# Side-chain changes in a minibinder against antibiotic biosynthesis monooxygenase

An arginine on one of the target's helices meets acidic, aromatic and basic side chains of the binder all at once. It belongs to antibiotic biosynthesis monooxygenase from Planctomycetales, here paired with an 80-residue minibinder. All structures and shifts in binding are computed predictions, not measurements.

Target sequence: MSAPTCAVHVVFVVKPESVGPFHEAVVLQAKNSLEKEPWCVQFDVCTSPDDPTRFMLYETYDDRAAFDKHRETQHLADFNATITDWVVSRDVTIWDIAPAS

Starting binder: QPPRYYSDAAIRPDMTGEEILEEVLAPALEDFEAGRLSDSDLYLLEMAIEGKLVKDGEDEALDEFFRRLAESRERRRRRQ

Co-folded model of the target and the binder:
Amino acid sequence: MSAPTCAVHVVFVVKPESVGPFHEAVVLQAKNSLEKEPWCVQFDVCTSPDDPTRFMLYETYDDRAAFDKHRETQHLADFNATITDWVVSRDVTIWDIAPAS
Amino acid sequence: QPPRYYSDAAIRPDMTGEEILEEVLAPALEDFEAGRLSDSDLYLLEMAIEGKLVKDGEDEALDEFFRRLAESRERRRRRQ
């Protein structure tokens, strides 16, 4: 069991009419990453209780090289194509996870 | 300095896969390798490029996109 050292935080805002299909697509993307990428440790899909158009993804990977392998997957490219017309905005930040004592 | 290519706005609907690779991706990778573009900003651009290339069926450009990204990351690692 490896402790992850790379975290990725993503926020999407989607068109109101696209909330349903976006939710389905991003849940499928999370499932694909967890099942197909042994180096993907966590992939949470979060919704905002205050605004149904906002989604937050919290993803963790073994390390930065593992995240680079995630970035090269076909299922991610397919997800990005699927959501292109549904997204109003997106924001992404990549983090180092501090070691546990 | 204003960003040159950080957003979907850098990718026009009429661009071909080749134009995206040469006019958007190549300059971004040059800046990334030089330390002028953060990996977070590169990843944001990657999502936009991937979405466009797959949606337009630009399979050859998509394959080349992945090849260039892998090579660029490898070159940066070797400088460490």

That arginine is R71, in a site built from helices and strands. The binder's helix 2 lies across both, while its helix 3 reaches target D68 and E72. Each variant is made from, and compared with, the parent sequence, meaning the best design so far.

## M47V

Q: Does binding get worse or better with M47V?

A: Much worse, most likely. In the parent sequence, M47 on helix 2 rests against target N80, R90 and V92. With valine, no reliable binding arrangement emerges, perhaps because its short, branched side chain cannot reach as far.

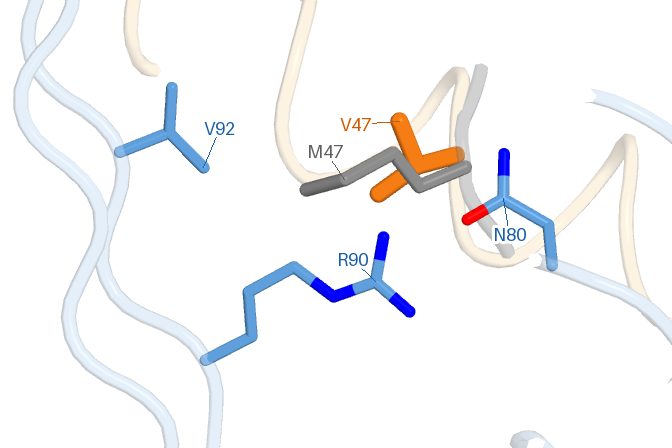
M47V beside target N80, R90 and V92, with the old side chain gray, the new one orange and target residues blue. The close-ups each come from a single predicted structure, whose polar contacts are dashed; a bond that most other predictions lack is treated as absent in the text.

## A48P

Q: Does A48P make the binder stick better?

A: Yes, predicted binding improves, and the change is carried forward. Alanine on helix 2 only grazes target R90, whereas proline sits against it. Binder S40 also gains contact with target T93, and binder M47 with target F12. Proline often disrupts helices, but here its ring may give a closer fit.

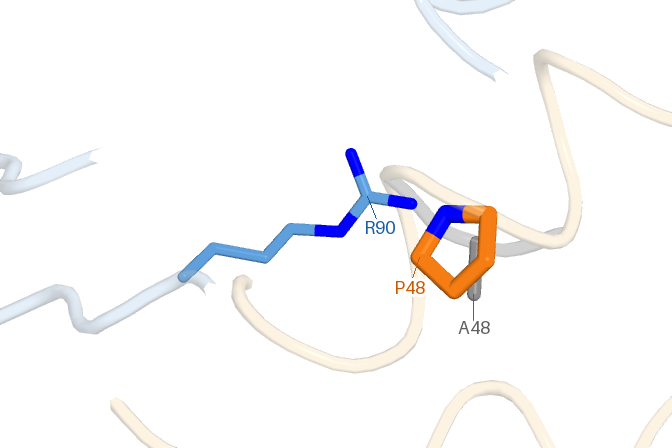
A48P beside target R90.

## V54W

Q: Is V54W something I'd regret ordering?

A: Probably; modelled binding gets far worse. V54 on helix 2 lies against target A77 and A81, and tryptophan leaves the binder without a convincing placement. These alanines allow a close approach, which likely leaves little room for a bulky ring.

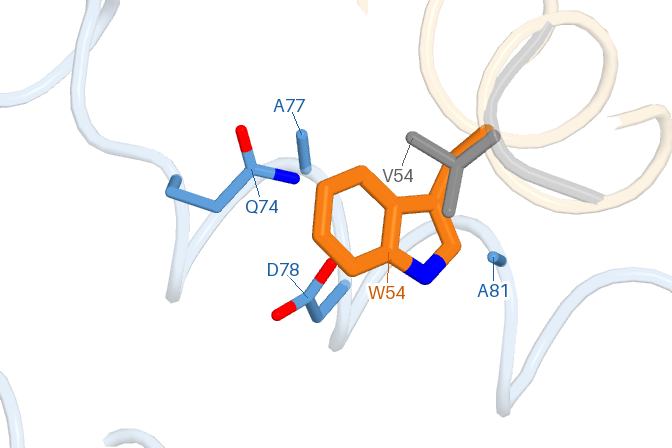
V54W laid onto the parent's pose, with target Q74, A77, D78 and A81.

## Y43I+K55E

Q: Is binding worse or better with Y43I+K55E?

A: Far worse, by prediction. On helix 2, Y43 nestles against target F67, R71 and V92, and K55 forms a salt bridge with target D85. The variant yields no dependable complex. It removes a ring and reverses a charge together, so this result cannot separate their effects.

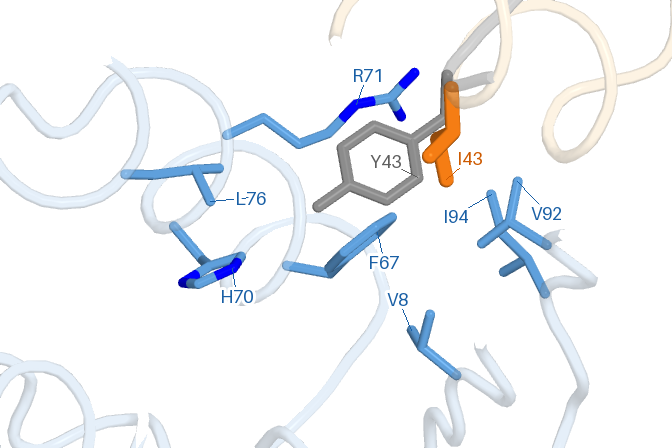
Y43I laid onto the parent's pose, with target residues including F67, R71, L76 and V92.

## D39K+K55E

Q: Does D39K+K55E strengthen the binder's hold?

A: No, it is expected to weaken it greatly. D39 on helix 2 forms salt bridges with target R64 and R71, as binder K55 does with target D85. No credible docking remains. Both changes put like charges together, so either could be responsible.

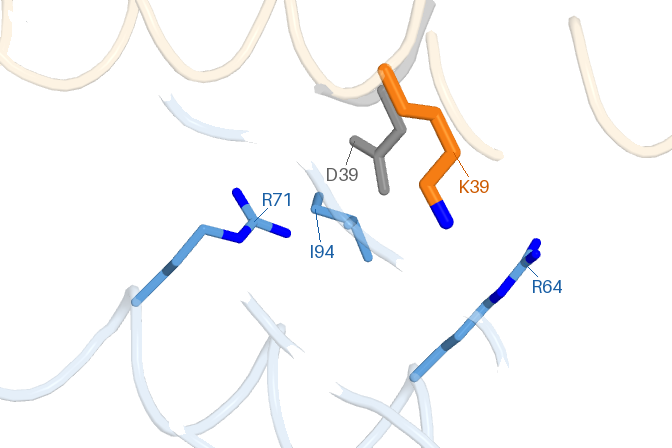
D39K near target R64, R71 and I94.

## K55E

Q: Would I regret ordering K55E alone?

A: Probably; computed binding falls sharply, and the binder's placement is again uncertain. Glutamate presumably turns attraction to target D85 into repulsion. This change suffices for a large loss, so the two paired variants say little about Y43I or D39K individually.

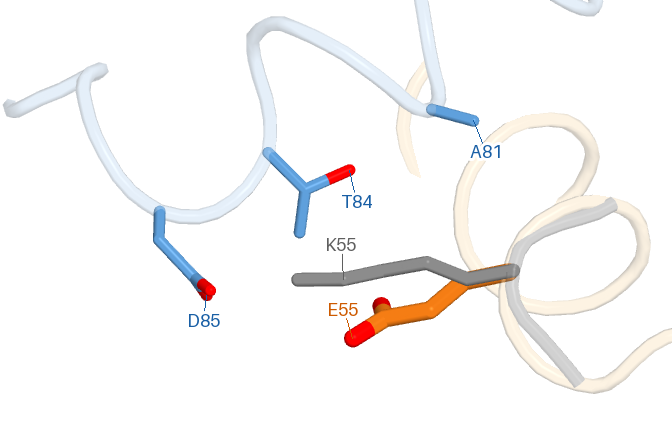
K55E laid onto the parent's pose, with target A81, T84 and D85.

## D39Y

Q: Which way does binding move with D39Y?

A: Steeply down, most likely. Binder D39 pairs with target R64 and R71 and touches I94, while the tyrosine variant has no trustworthy pose. Losing those salt bridges seems to outweigh any relief from the nearby negative charge of target D68.

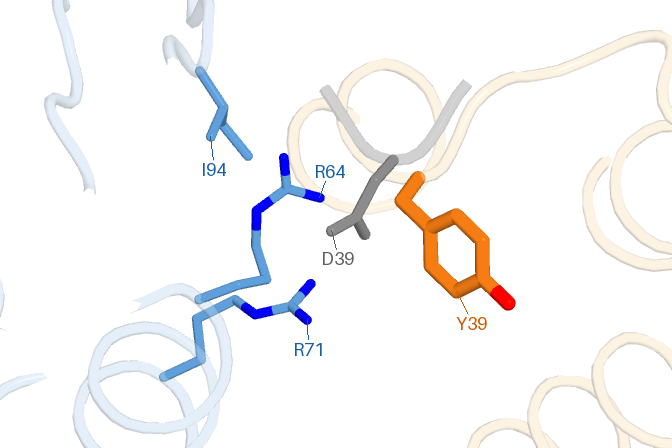
D39Y near target R64, R71 and I94.

## G51N

Q: Does G51N help the binder stick?

A: No, it makes predicted binding much worse. G51 on helix 2 just brushes target N80, A81 and T84, and asparagine gives no well-defined complex. Glycine's lack of a side chain may be what lets the helices lie so close.

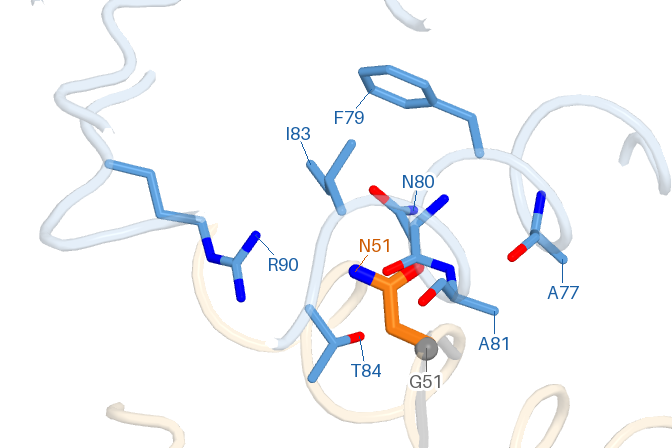
G51N laid onto the parent's pose, with target residues including N80, A81 and T84.

## L44F

Q: Is L44F an order I'd regret?

A: Probably; expected binding drops a long way. L44 on helix 2 lies along target strand residues R90, D91 and V92. Phenylalanine is also hydrophobic, yet no reliable fit is found, suggesting that shape matters here.

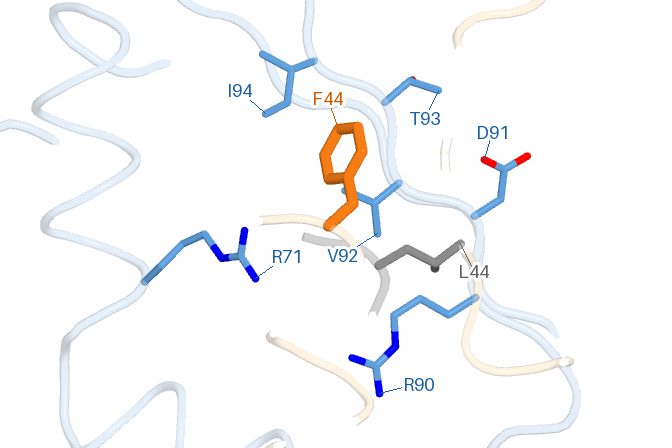
L44F with target residues including R90, D91 and V92.

## M47A

Q: Does binding get worse or better with M47A?

A: Far worse, as modelled. Binder M47 reaches target F12, N80, R90 and V92, while alanine keeps only R90. Binder P48 also loses target R90, although binder S40 gains contact with target I94. As with valine, a shorter side chain apparently leaves this space underfilled.

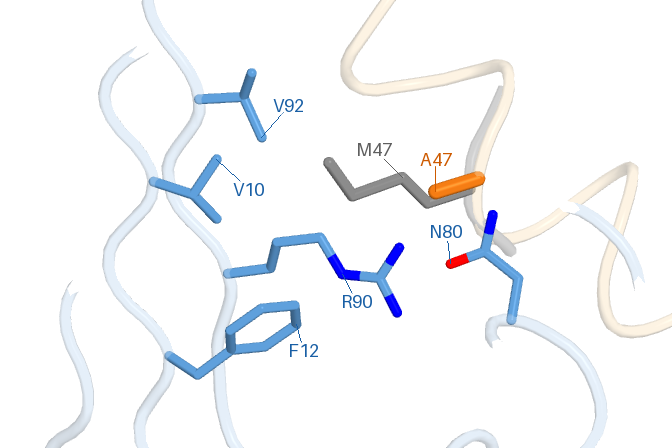
M47A with target V10, F12, N80, R90 and V92.

## R77H

Q: Does R77H make the binder stick better?

A: No, predicted binding stays roughly where it was, and the parent sequence is kept. Arginine and histidine alike only skim target D68 from helix 3, consistent with a peripheral position. Binder M47 loses contact with target F12 at little apparent cost.

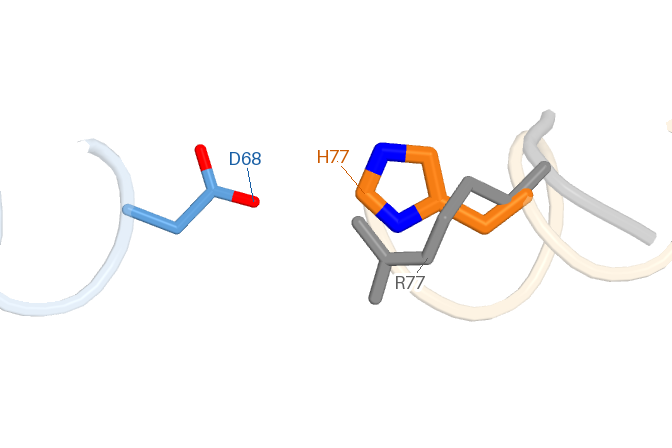
R77H near target D68.

## Y43W

Q: Would I regret choosing Y43W?

A: Probably; computed binding is much poorer. Binder Y43 fits against target F67, R71 and V92, but with tryptophan the complex is poorly defined. Being aromatic seems insufficient, and the larger ring may crowd this spot between helix and strand.

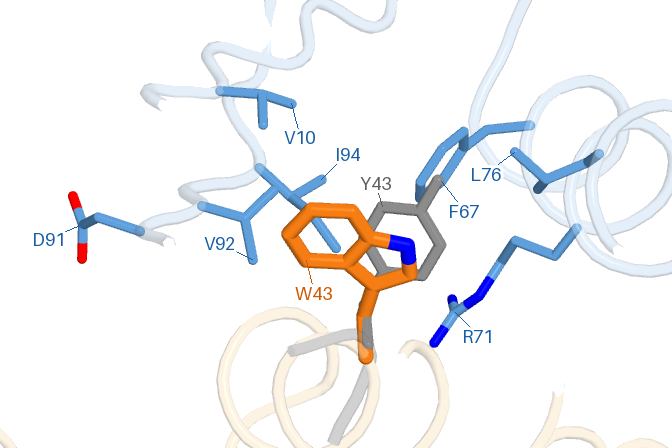
Y43W laid onto the parent's pose, with target residues including F67, R71, L76 and V92.

## L44I

Q: Is binding worse or better with L44I?

A: Worse, most likely. Isoleucine keeps leucine's contacts with target R90, D91 and V92, but binder S40 loses target T93 and binder M47 loses target V92. Branching nearer the backbone may nudge these neighbours out of place.

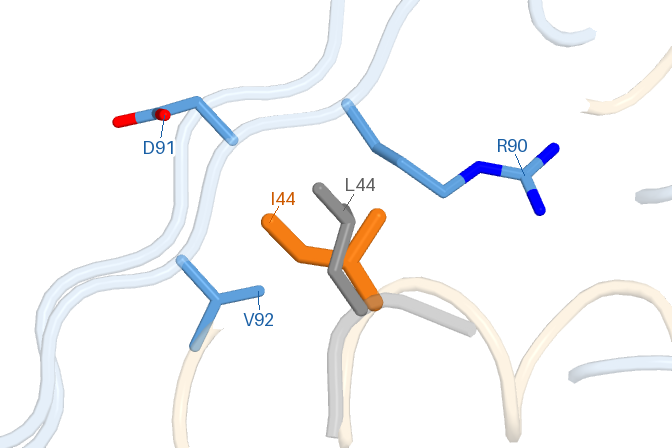
L44I beside target R90, D91 and V92.

## R73K

Q: Does R73K tighten binding?

A: No, modelled binding becomes far weaker. R73 on helix 3 forms salt bridges with target D68 and E72. Lysine loses them but stays near the positive charge of target R71. Elsewhere, binder K55 gains target T84 and binder M47 loses target F12. Arginine's reach and broad charged tip probably matter beyond charge alone.

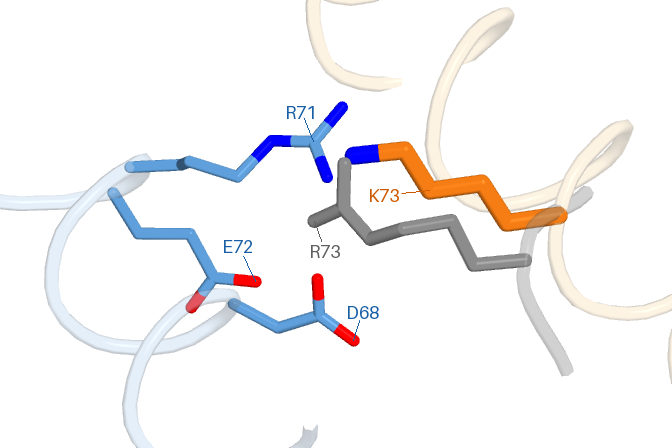
R73K with target D68, R71 and E72.

## E50Q+F66K

Q: Is E50Q+F66K something I'd regret ordering?

A: No, predicted binding improves, and both changes join A48P in the parent sequence. On helix 2, Q50 keeps glutamate's contact with target A77 and hydrogen bond to N80, and adds a hydrogen bond to the target backbone at R71. On helix 3, F66 leaned on target E72, whereas K66 hydrogen-bonds to that residue's backbone and to target Q74. Binder M47 loses target F12.

Both new side chains can donate hydrogen bonds, which plausibly suits this polar patch, but neither can be credited alone.

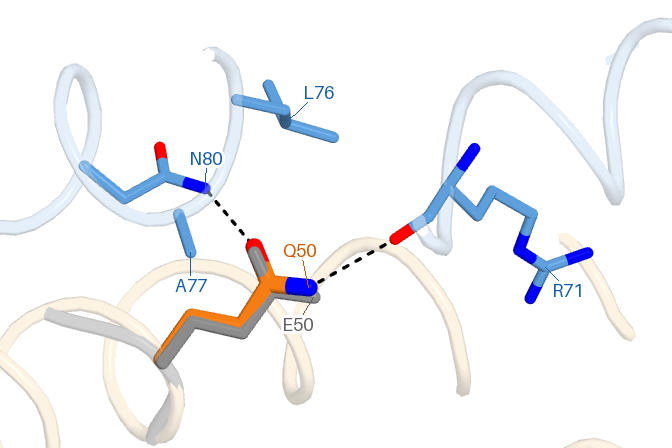
E50Q with target R71, L76, A77 and N80.

## P48A

Q: Does binding get worse or better with P48A?

A: Worse, by prediction, so proline stays. Restoring alanine reduces the contact with target R90 to a light touch. Binder L44 also loses target V92, and binder K66 its hydrogen bond to the target E72 backbone, suggesting that proline helps seat the wider interface.

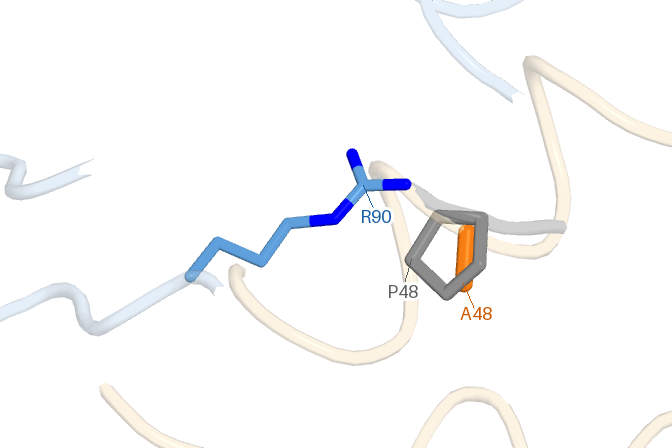
P48A beside target R90.

## A48P+E50Q+F66K

The best design overall carries A48P+E50Q+F66K. It is predicted to bind far better than the starting binder, with a confidently modelled interface.

Final binder: QPPRYYSDAAIRPDMTGEEILEEVLAPALEDFEAGRLSDSDLYLLEMPIQGKLVKDGEDEALDEFKRRLAESRERRRRRQ

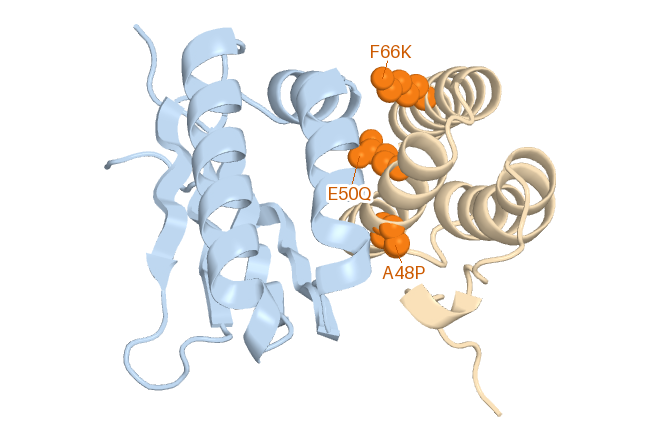
The whole final complex, with the target pale blue, the binder pale orange and the side chains that differ from the start as orange spheres.

## What this target wants from a binder

The predictions favor a closely fitted helix 2. That means tyrosine at binder position 43 against target F67, R71 and V92, leucine at 44 along the strand, a long methionine at 47, and proline at 48 against target R90. Where the binder passes target A81, they favor staying small, with glycine at 51 and valine at 54.

Around this core, they favor complementary charges: binder D39 for target R64 and R71, binder K55 for target D85, and binder R73 for target D68 and E72. Hydrogen-bond donors Q50 and K66 are favored as a pair. Binder D8 and E46 also form salt bridges, with target R90 and R71 respectively, though no variant tests them.

The predictions argue against reversing the binder's charge at 55, replacing the acid at 39, shortening 47, or adding bulk at 43, 44, 51 or 54. Even the conservative changes L44I and R73K cost predicted binding, so shape and reach appear to matter alongside chemical class.